# Mutating a minibinder against peptide deformylase

The target was peptide deformylase from the Parcubacteria group.

Target sequence: MLDRDAKILRLVAKPIPQKDIGTKKLGDIIAKMKKAVRAEEDGVAIAAPQIGASLRMFVVKGGILPRHPVDQVFINPEMIKASKKKHKVEEGCLSVRYLYGAVDRHEKATITAYDEKGAKKTFGASGLLAQIFQHEIDHLEGVLFTDKAENVRDLPPEKGS

Starting binder: MSLEELLRRIARMMTKQMLALNRAIREADRNGDDEAAEFAEKQHDKMLELFWAFRQFRRSLEQ

A model of the two together, with the target as the first chain:
């Protein structure tokens, strides 16, 4: 997972046209994302902006989702339902290294997305999986967890006082 | 073996277990065995919770 340019993480990622799903060009980007998420033994998911592609796509490593032993690609994901109840959870992000903080996340979330073959799928999640979905979708909006977090551990300069 | 190599090895073992549980869930689904599928999914969820806790522990050791 590479933090190549913090500016790209602040862009709103571009939707992927349906006609581009299944092309070699998109497939090469997907392969790069799968390689990046597997490069970390404790990796769970990665968003396309984290590898320098400003596209609305993320990948969840195979085995993390029940019933999904291969890497699952989420193209043009949309959150269509979220629980009213939220809980505070600890987050960090390799693209914002050494920053950690508590974020309020919906306890349950339902998303839709297209897979690599262009089929539209619906995913309901709770707990950790819902947290992962919300975190990855935020990346596609140019939102870092630090925008929402409390008690972010960093040492701010005194210049602003 | 260094501590970092041991921790990577443990993470790899947990990943393999989650993949095995994924296969067991899919096999139970193919057989129409809802009880077996539910049991295997519960074990997968427990392993994922352990994996997440392990990630938090490992990252707390970073300097």
């Amino acid at each position: 997972m590479l933090d190549r340019d913090a500016k790209i993480l602040r862009l709103v990622a571009k939707p992927i046209p349906q006609k581009d799903i299944g092309t070699k060009k998109l497939g090469d980007i997907i392969a790069k994302m799968k390689k990046a998420v597997r490069a970390e033994e404790d990796g769970v998911a990665i968003a396309a902006p984290q590898i320098g592609a400003s596209l609305r796509m993320f990948v969840v490593k195979g085995g993390i989702l029940p019933r999904h032993p291969v890497d699952q690609v989420f193209i043009n994901p949309e959150m269509i339902k979220a629980s009213k109840k939220k809980h505070k959870v600890e987050e960090g992000c390799l693209s914002v290294r050494y920053l950690y903080g508590a974020v309020d996340r919906h306890e349950k979330a339902t998303i839709t997305a297209y897979d690599e073959k262009g089929a539209k799928k619906t995913f309901g999640a709770s707990g950790l999986l819902a947290q992962i979905f919300q975190h990855e979708i935020d990346h596609l909006e140019g939102v870092l967890f630090t925008d929402k977090a409390e008690n972010v551990r960093d040492l701010p300069p005194e210049k602003g006082s | 073996m260094s501590l970092e190599e041991l921790l990577r090895r443990i993470a790899r073992m947990m990943t393999k277990q989650m993949l095995a549980l994924n296969r067991a869930i899919r096999e139970a689904d193919r057989n129409g065995d809802d009880e077996a599928a539910e049991f295997a999914e519960k074990q997968h969820d427990k392993m994922l919770e352990l994996f997440w806790a392990f990630r938090q522990f490992r990252r707390s050791l970073e300097q």

Nothing here was measured: the structures were computed, and each effect on binding was judged from how a model rated the interface.

## L19→D

The variant with L19→D was predicted to underperform its parent (the best design so far, here the starting binder). L19, in the binder's first helix, had packed against target G63 and P69, whereas aspartate only grazed G63. Binder N22 also lost hydrogen bonds to the backbone of target L65 and H68. A short, charged side chain probably could not support this loop as leucine had.

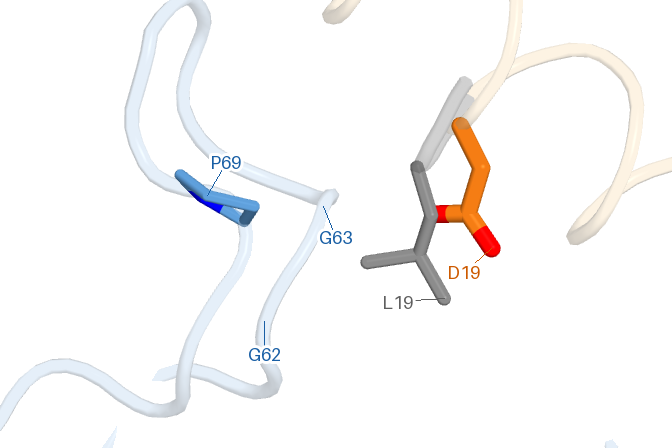
L19→D beside target G62, G63 and P69, with the old side chain gray, the new one orange and target residues blue. Throughout, dashed lines are the polar contacts of just the one model drawn; the discussion ignores those that don't recur across predictions.

## R59→Y

Compared with the parent, R59→Y produced looser predicted binding. The arginine, in the binder's second helix, had formed a salt bridge with target D42. Tyrosine packed on target Y100 instead, which apparently did not make up for the lost charge pairing.

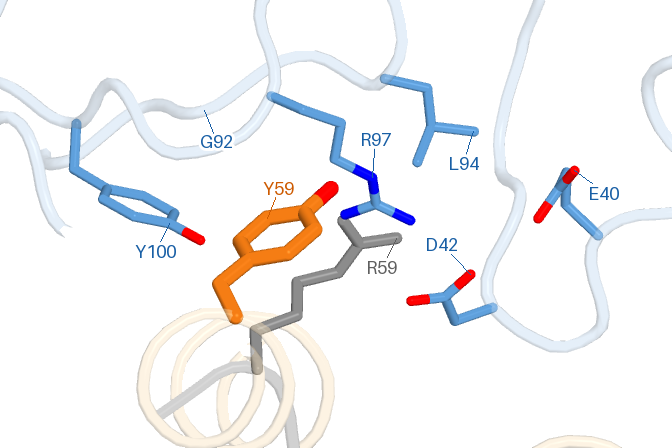
R59→Y near target D42, L94 and Y100.

## H44→N

Checked in silico, H44→N looked like a major downgrade. Binder H44, in the second helix, had hydrogen-bonded to the backbone of target G63 while resting against P66. Asparagine can donate hydrogen bonds too, but is shorter and has no ring. The variant could not be placed reliably, so its contacts were unknown.

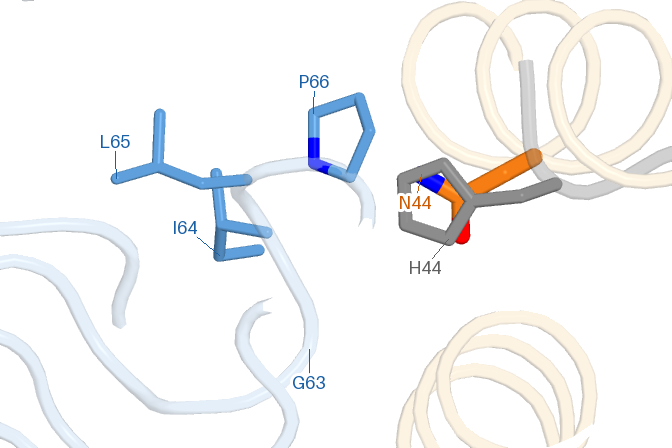
H44→N with target G63 through P66.

## A11→Q

With A11→Q, the binder's predicted affinity held steady. The first-helix alanine had touched target E41, and glutamine reached D42 as well. Meanwhile, binder R58 lost its salt bridge to target D42, W52 left target I132, and R59 came near the like-charged target R97. Gains and losses may have canceled.

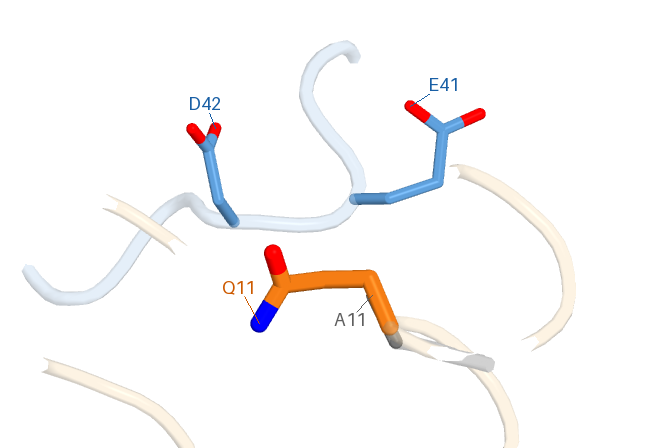
A11→Q beside target E41 and D42.

## H44→I

The H44→I variant fell far short of the parent in the predictions, and gave no trustworthy pose. Isoleucine offers nonpolar bulk, but its side chain cannot hydrogen-bond to target G63. Together with the asparagine result, this suggested that the site needed histidine's combination of a polar group and a flat ring against target P66.

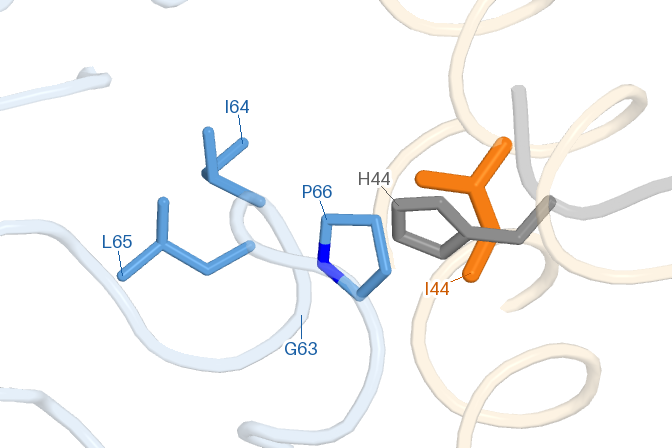
H44→I with target G63 through P66.

## L19→I

Relative to the parent, L19→I gave equivalent predicted binding and was not kept. Isoleucine still packed on target P69, and touched G62 in place of G63. Binder N22 lost its hydrogen bond to target H68, but binder M18 and R23 gained packing on the same loop. Unlike aspartate, another hydrophobic residue seemed able to do leucine's job.

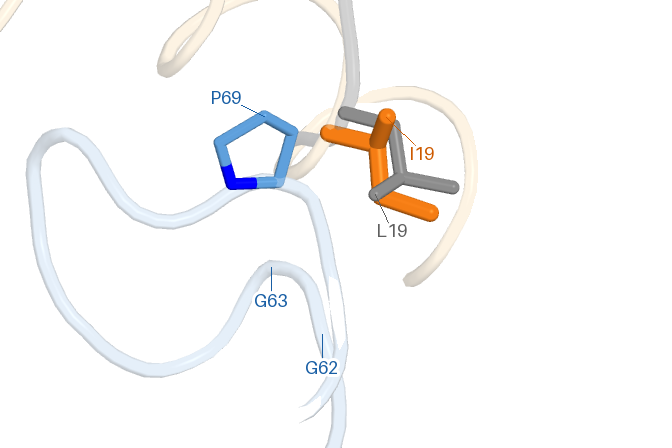
L19→I beside target G62, G63 and P69.

## A11→E and R58→K

On the computer, A11→E with R58→K looked like a severe setback, with no dependable pose. Binder A11 had sat against target E41, and second-helix R58 had paired with target D42. A glutamate might have been repelled by those acids, or lysine might have replaced arginine poorly; the two effects could not be separated.

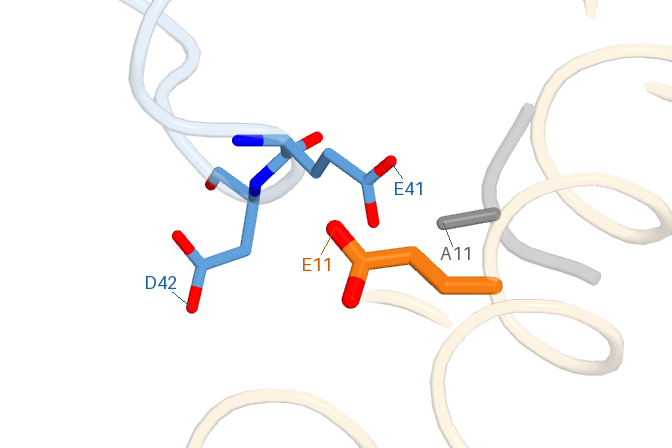
A11→E beside target E41 and D42.

## W52→T and R59→N

When the binder received W52→T and R59→N, its predicted affinity fell. W52, in the second helix, had covered target V44, L128 and I132, a hydrophobic patch with which the small threonine made no lasting contact. N59 touched target Y100 but gave up the D42 salt bridge. Some first-helix packing on target R67 and P69 also disappeared. Either mutation could have been responsible.

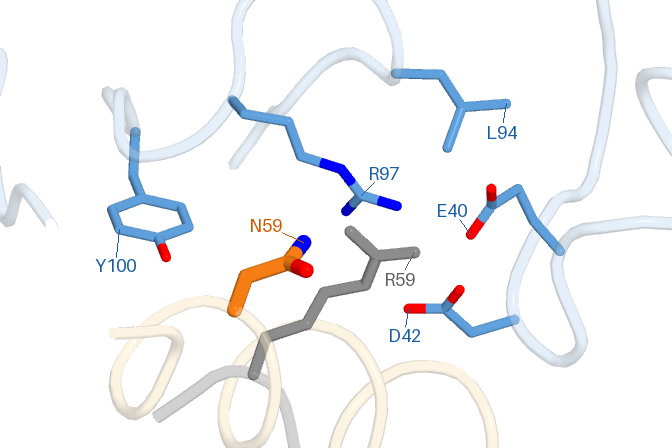
R59→N near target D42, L94 and Y100.

## N22→W and Q63→E

The pair N22→W and Q63→E was predicted to perform far below the parent, and no reliable pose emerged. Binder N22 had hydrogen-bonded to the backbone of target G63, L65, R67 and H68, while binder Q63, at the C-terminus, had only brushed target Y98. Replacing a closely fitted amide with a bulky indole was the likelier cause, though neither mutation was tried alone.

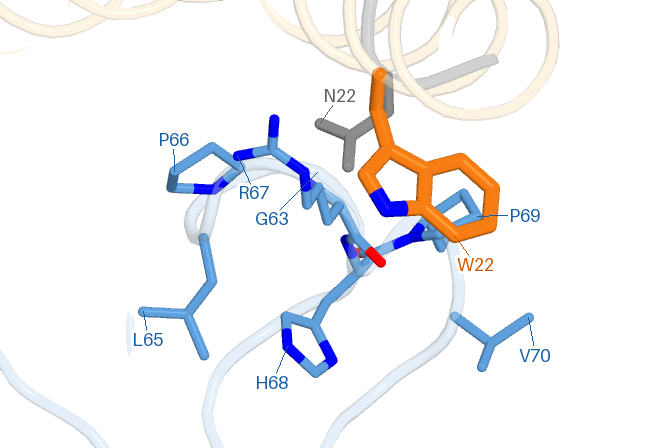
N22→W laid onto the parent's pose, with target G63 and L65 through V70.

## R8→N

Against the parent, R8→N produced tighter predicted binding, and this variant became the new parent. Both side chains packed on target E41 from early in the binder's first helix, so the contacts did not explain the gain. Despite its positive charge, R8 had not formed a salt bridge there.

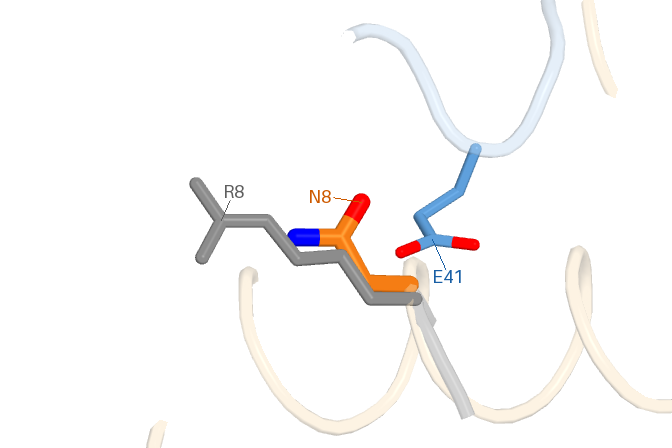
R8→N beside target E41.

## N8→F

In silico, N8→F looked like a large step backward. Phenylalanine still packed on target E41, and binder T15 gained a hydrogen bond to that residue's backbone. However, binder R12 lost its salt bridge to target E41, and binder A11 lost touch with target D42. A nonpolar ring may have fitted this acidic loop poorly and shifted its neighbors.

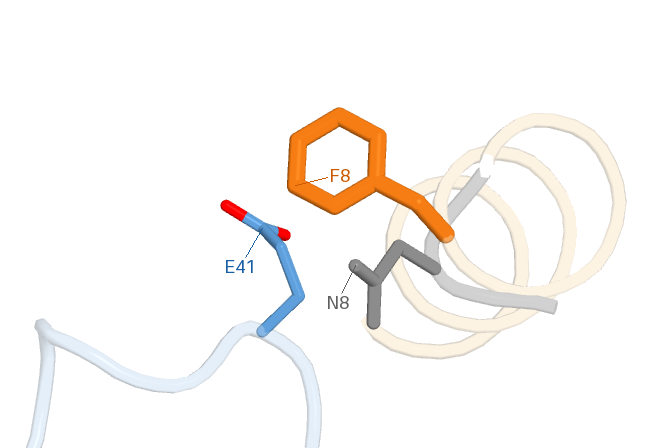
N8→F beside target E41.

## R12→N and L61→Q

Introducing R12→N and L61→Q lowered the predicted affinity. In the binder's first helix, R12's packing and salt bridge with target E41 gave way to a hydrogen bond from the shorter asparagine. Position 61, at the end of the second helix, had no persistent target contact either way. Lost reach at position 12 was a plausible cause, but an indirect effect of losing L61 remained possible.

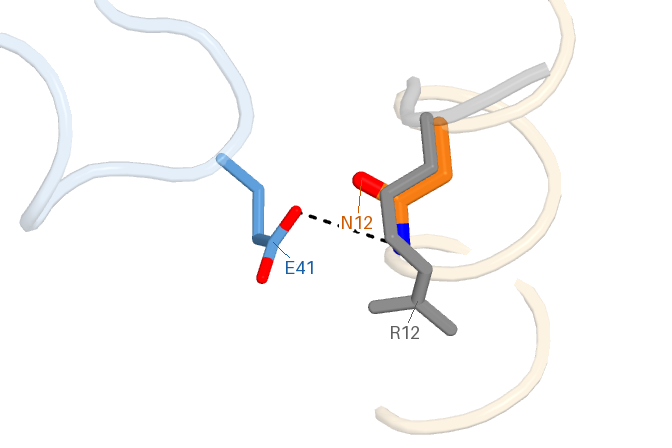
R12→N beside target E41.

## E41→L

The variant carrying binder E41→L was predicted to match the parent, which stayed in place. This second-helix glutamate had packed on target P66 and formed a salt bridge with R67. Leucine kept only the packing. The charge pair seemed dispensable, perhaps because binder D29 also paired with target R67.

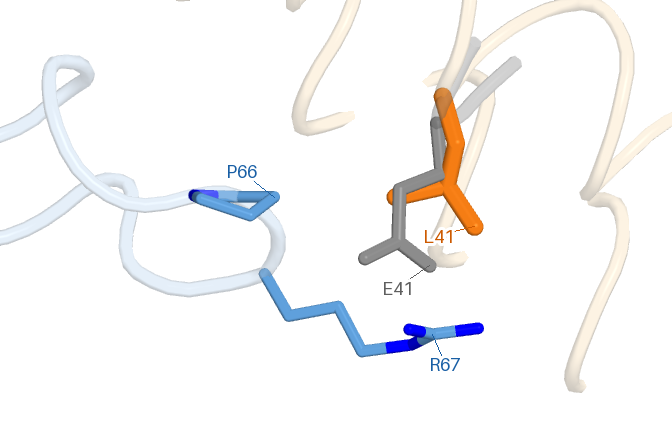
Binder E41→L beside target P66 and R67.

## E41→F and E62→H

Binder E41→F with E62→H also yielded predicted binding on a par with the parent, and neither was kept. Phenylalanine, like leucine, retained target P66 and gave up the R67 salt bridge. In the binder's tail, E62 had skimmed target P156 and E158, while histidine packed on L155, P156 and P157. The added contact brought no evident net benefit.

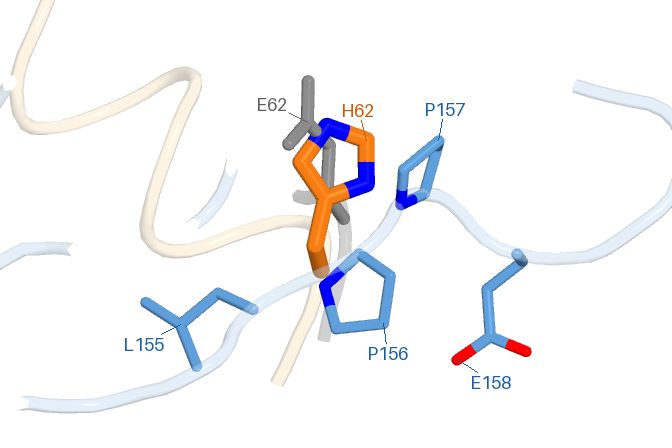
E62→H with target L155 through E158.

## R55→K

Checked computationally, R55→K looked like a wash and was left behind. Binder R55, in the second helix, had packed on target D42 and V44 and hydrogen-bonded to the D42 backbone. Lysine kept the D42 contacts and added a salt bridge there, but lost V44. Either long, basic side chain appeared to suit the site.

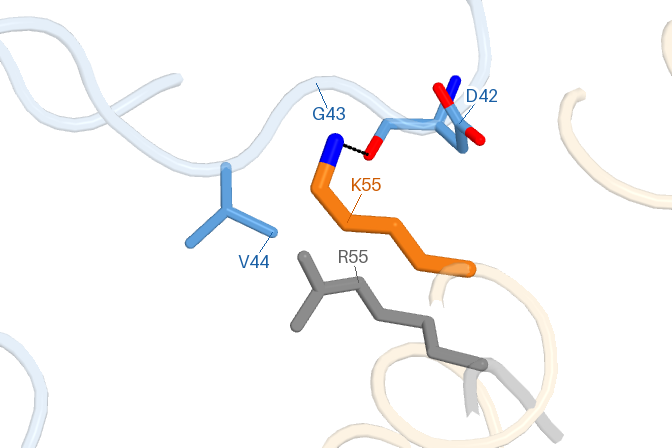
R55→K with target D42, G43 and V44.

## T15→H

With T15→H, predicted affinity rose, giving a new parent that also carried N8. The first-helix threonine had hardly reached target E41 and K61. Histidine packed on K61 and hydrogen-bonded to the backbone of target G62, so its longer, polar side chain probably bridged a gap. Binder F51 also gained packing on target V44, although R59 moved near the positively charged target R97.

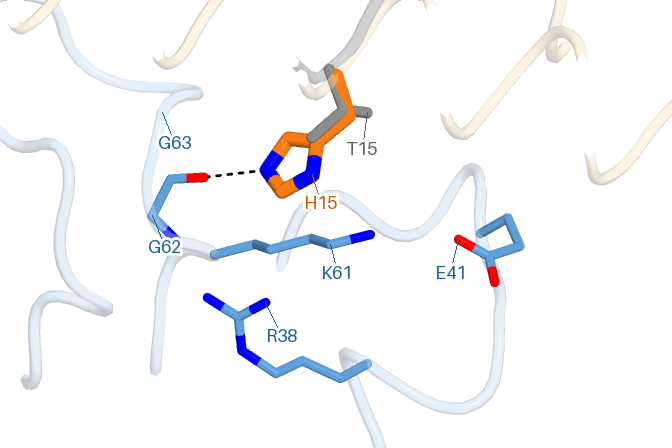
T15→H with target E41, K61, G62 and G63.

## A11→V and I25→T

The combination of A11→V and I25→T underperformed the parent in the predictions. Both first-helix positions kept their partners: target E41 and D42 for residue 11, and R67 for residue 25. Elsewhere, binder H44 lost a hydrogen bond to the target I64 backbone, while binder M18 and L48 lost packing on target I64 and L128, respectively. New contacts with target G62 and P69 apparently did not compensate, and neither mutation could be singled out.

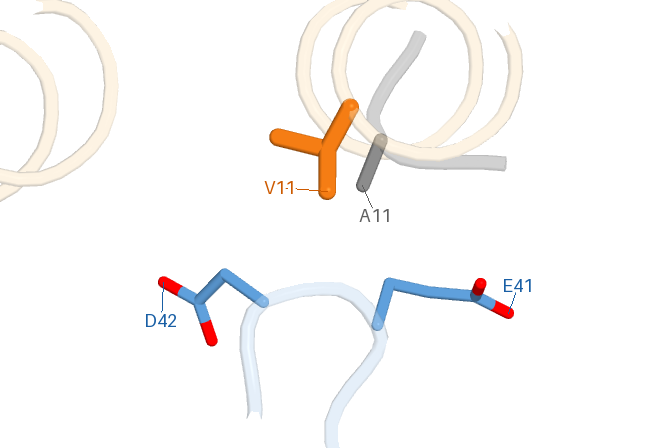
A11→V beside target E41 and D42.

## R12→K

Compared with the parent, R12→K produced much the same predicted binding, so arginine stayed. Lysine packed on target E41 without the salt bridge. This suggested that a long side chain, perhaps helped by its positive charge, was enough, and that the lost bridge alone did not explain the N8→F or R12→N results.

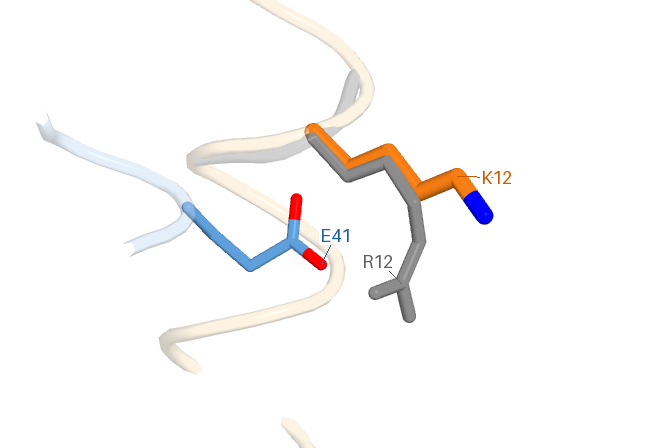
R12→K beside target E41.

## Q17→E and R26→M

In silico, Q17→E with R26→M looked like an upgrade, and both first-helix mutations were kept. Neither residue at position 17 contacted the target consistently. M26 packed on target R67 and P69 as arginine had, and binder Q63 gained contact with target P157. Removing a positive charge beside target R67 may have eased repulsion, but E17 also made the binder more negative, so the credit could not be assigned.

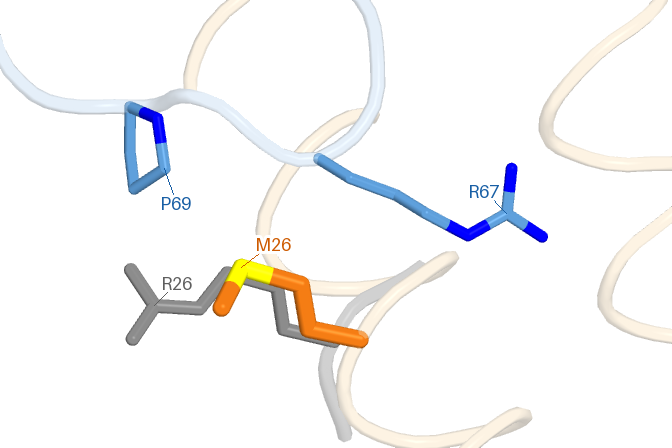
R26→M beside target R67 and P69.

## What the predictions favored

The best design carried R8→N, T15→H, Q17→E and R26→M. It was predicted to bind far better than the starting binder, with a confidently modeled interface.

Final binder: MSLEELLNRIARMMHKEMLALNRAIMEADRNGDDEAAEFAEKQHDKMLELFWAFRQFRRSLEQ

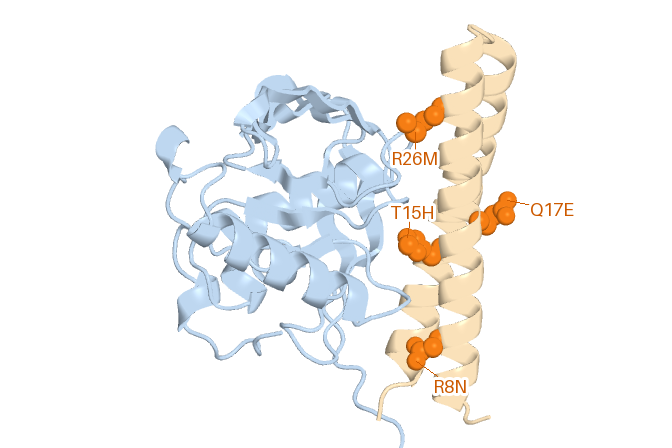
The final complex, with the target pale blue, the binder pale orange and side chains that differ from the start as orange spheres.

Along the target's K61–P69 loop, the predictions favored polar side chains that could hydrogen-bond to the backbone: binder H15, N22 and H44. Around them, they favored hydrophobic packing from leucine or isoleucine at 19 and the retained I25 and M26, with D29 pairing with target R67. Binder position 41 accepted glutamate, leucine or phenylalanine against target P66.

The hydrophobic surface of target V44, I64, L128, L129 and I132 was covered by binder L48, F51 and W52. Large nonpolar residues seemed to suit it, though none was tested alone.

At the acidic loop of target E40–D42, the predictions favored arginine or lysine at binder positions 12 and 55, arginine at 59 and asparagine at 8. Alanine or glutamine served at 11. R58 also paired with target D42, although that bridge was lost once without a net cost.

The clearest things to avoid were replacing binder H44, or introducing phenylalanine at 8, aspartate at 19 or tyrosine at 59. On the weaker evidence of paired mutations, the predictions also discouraged bulk at 22, an acid at 11 and a small residue at 52.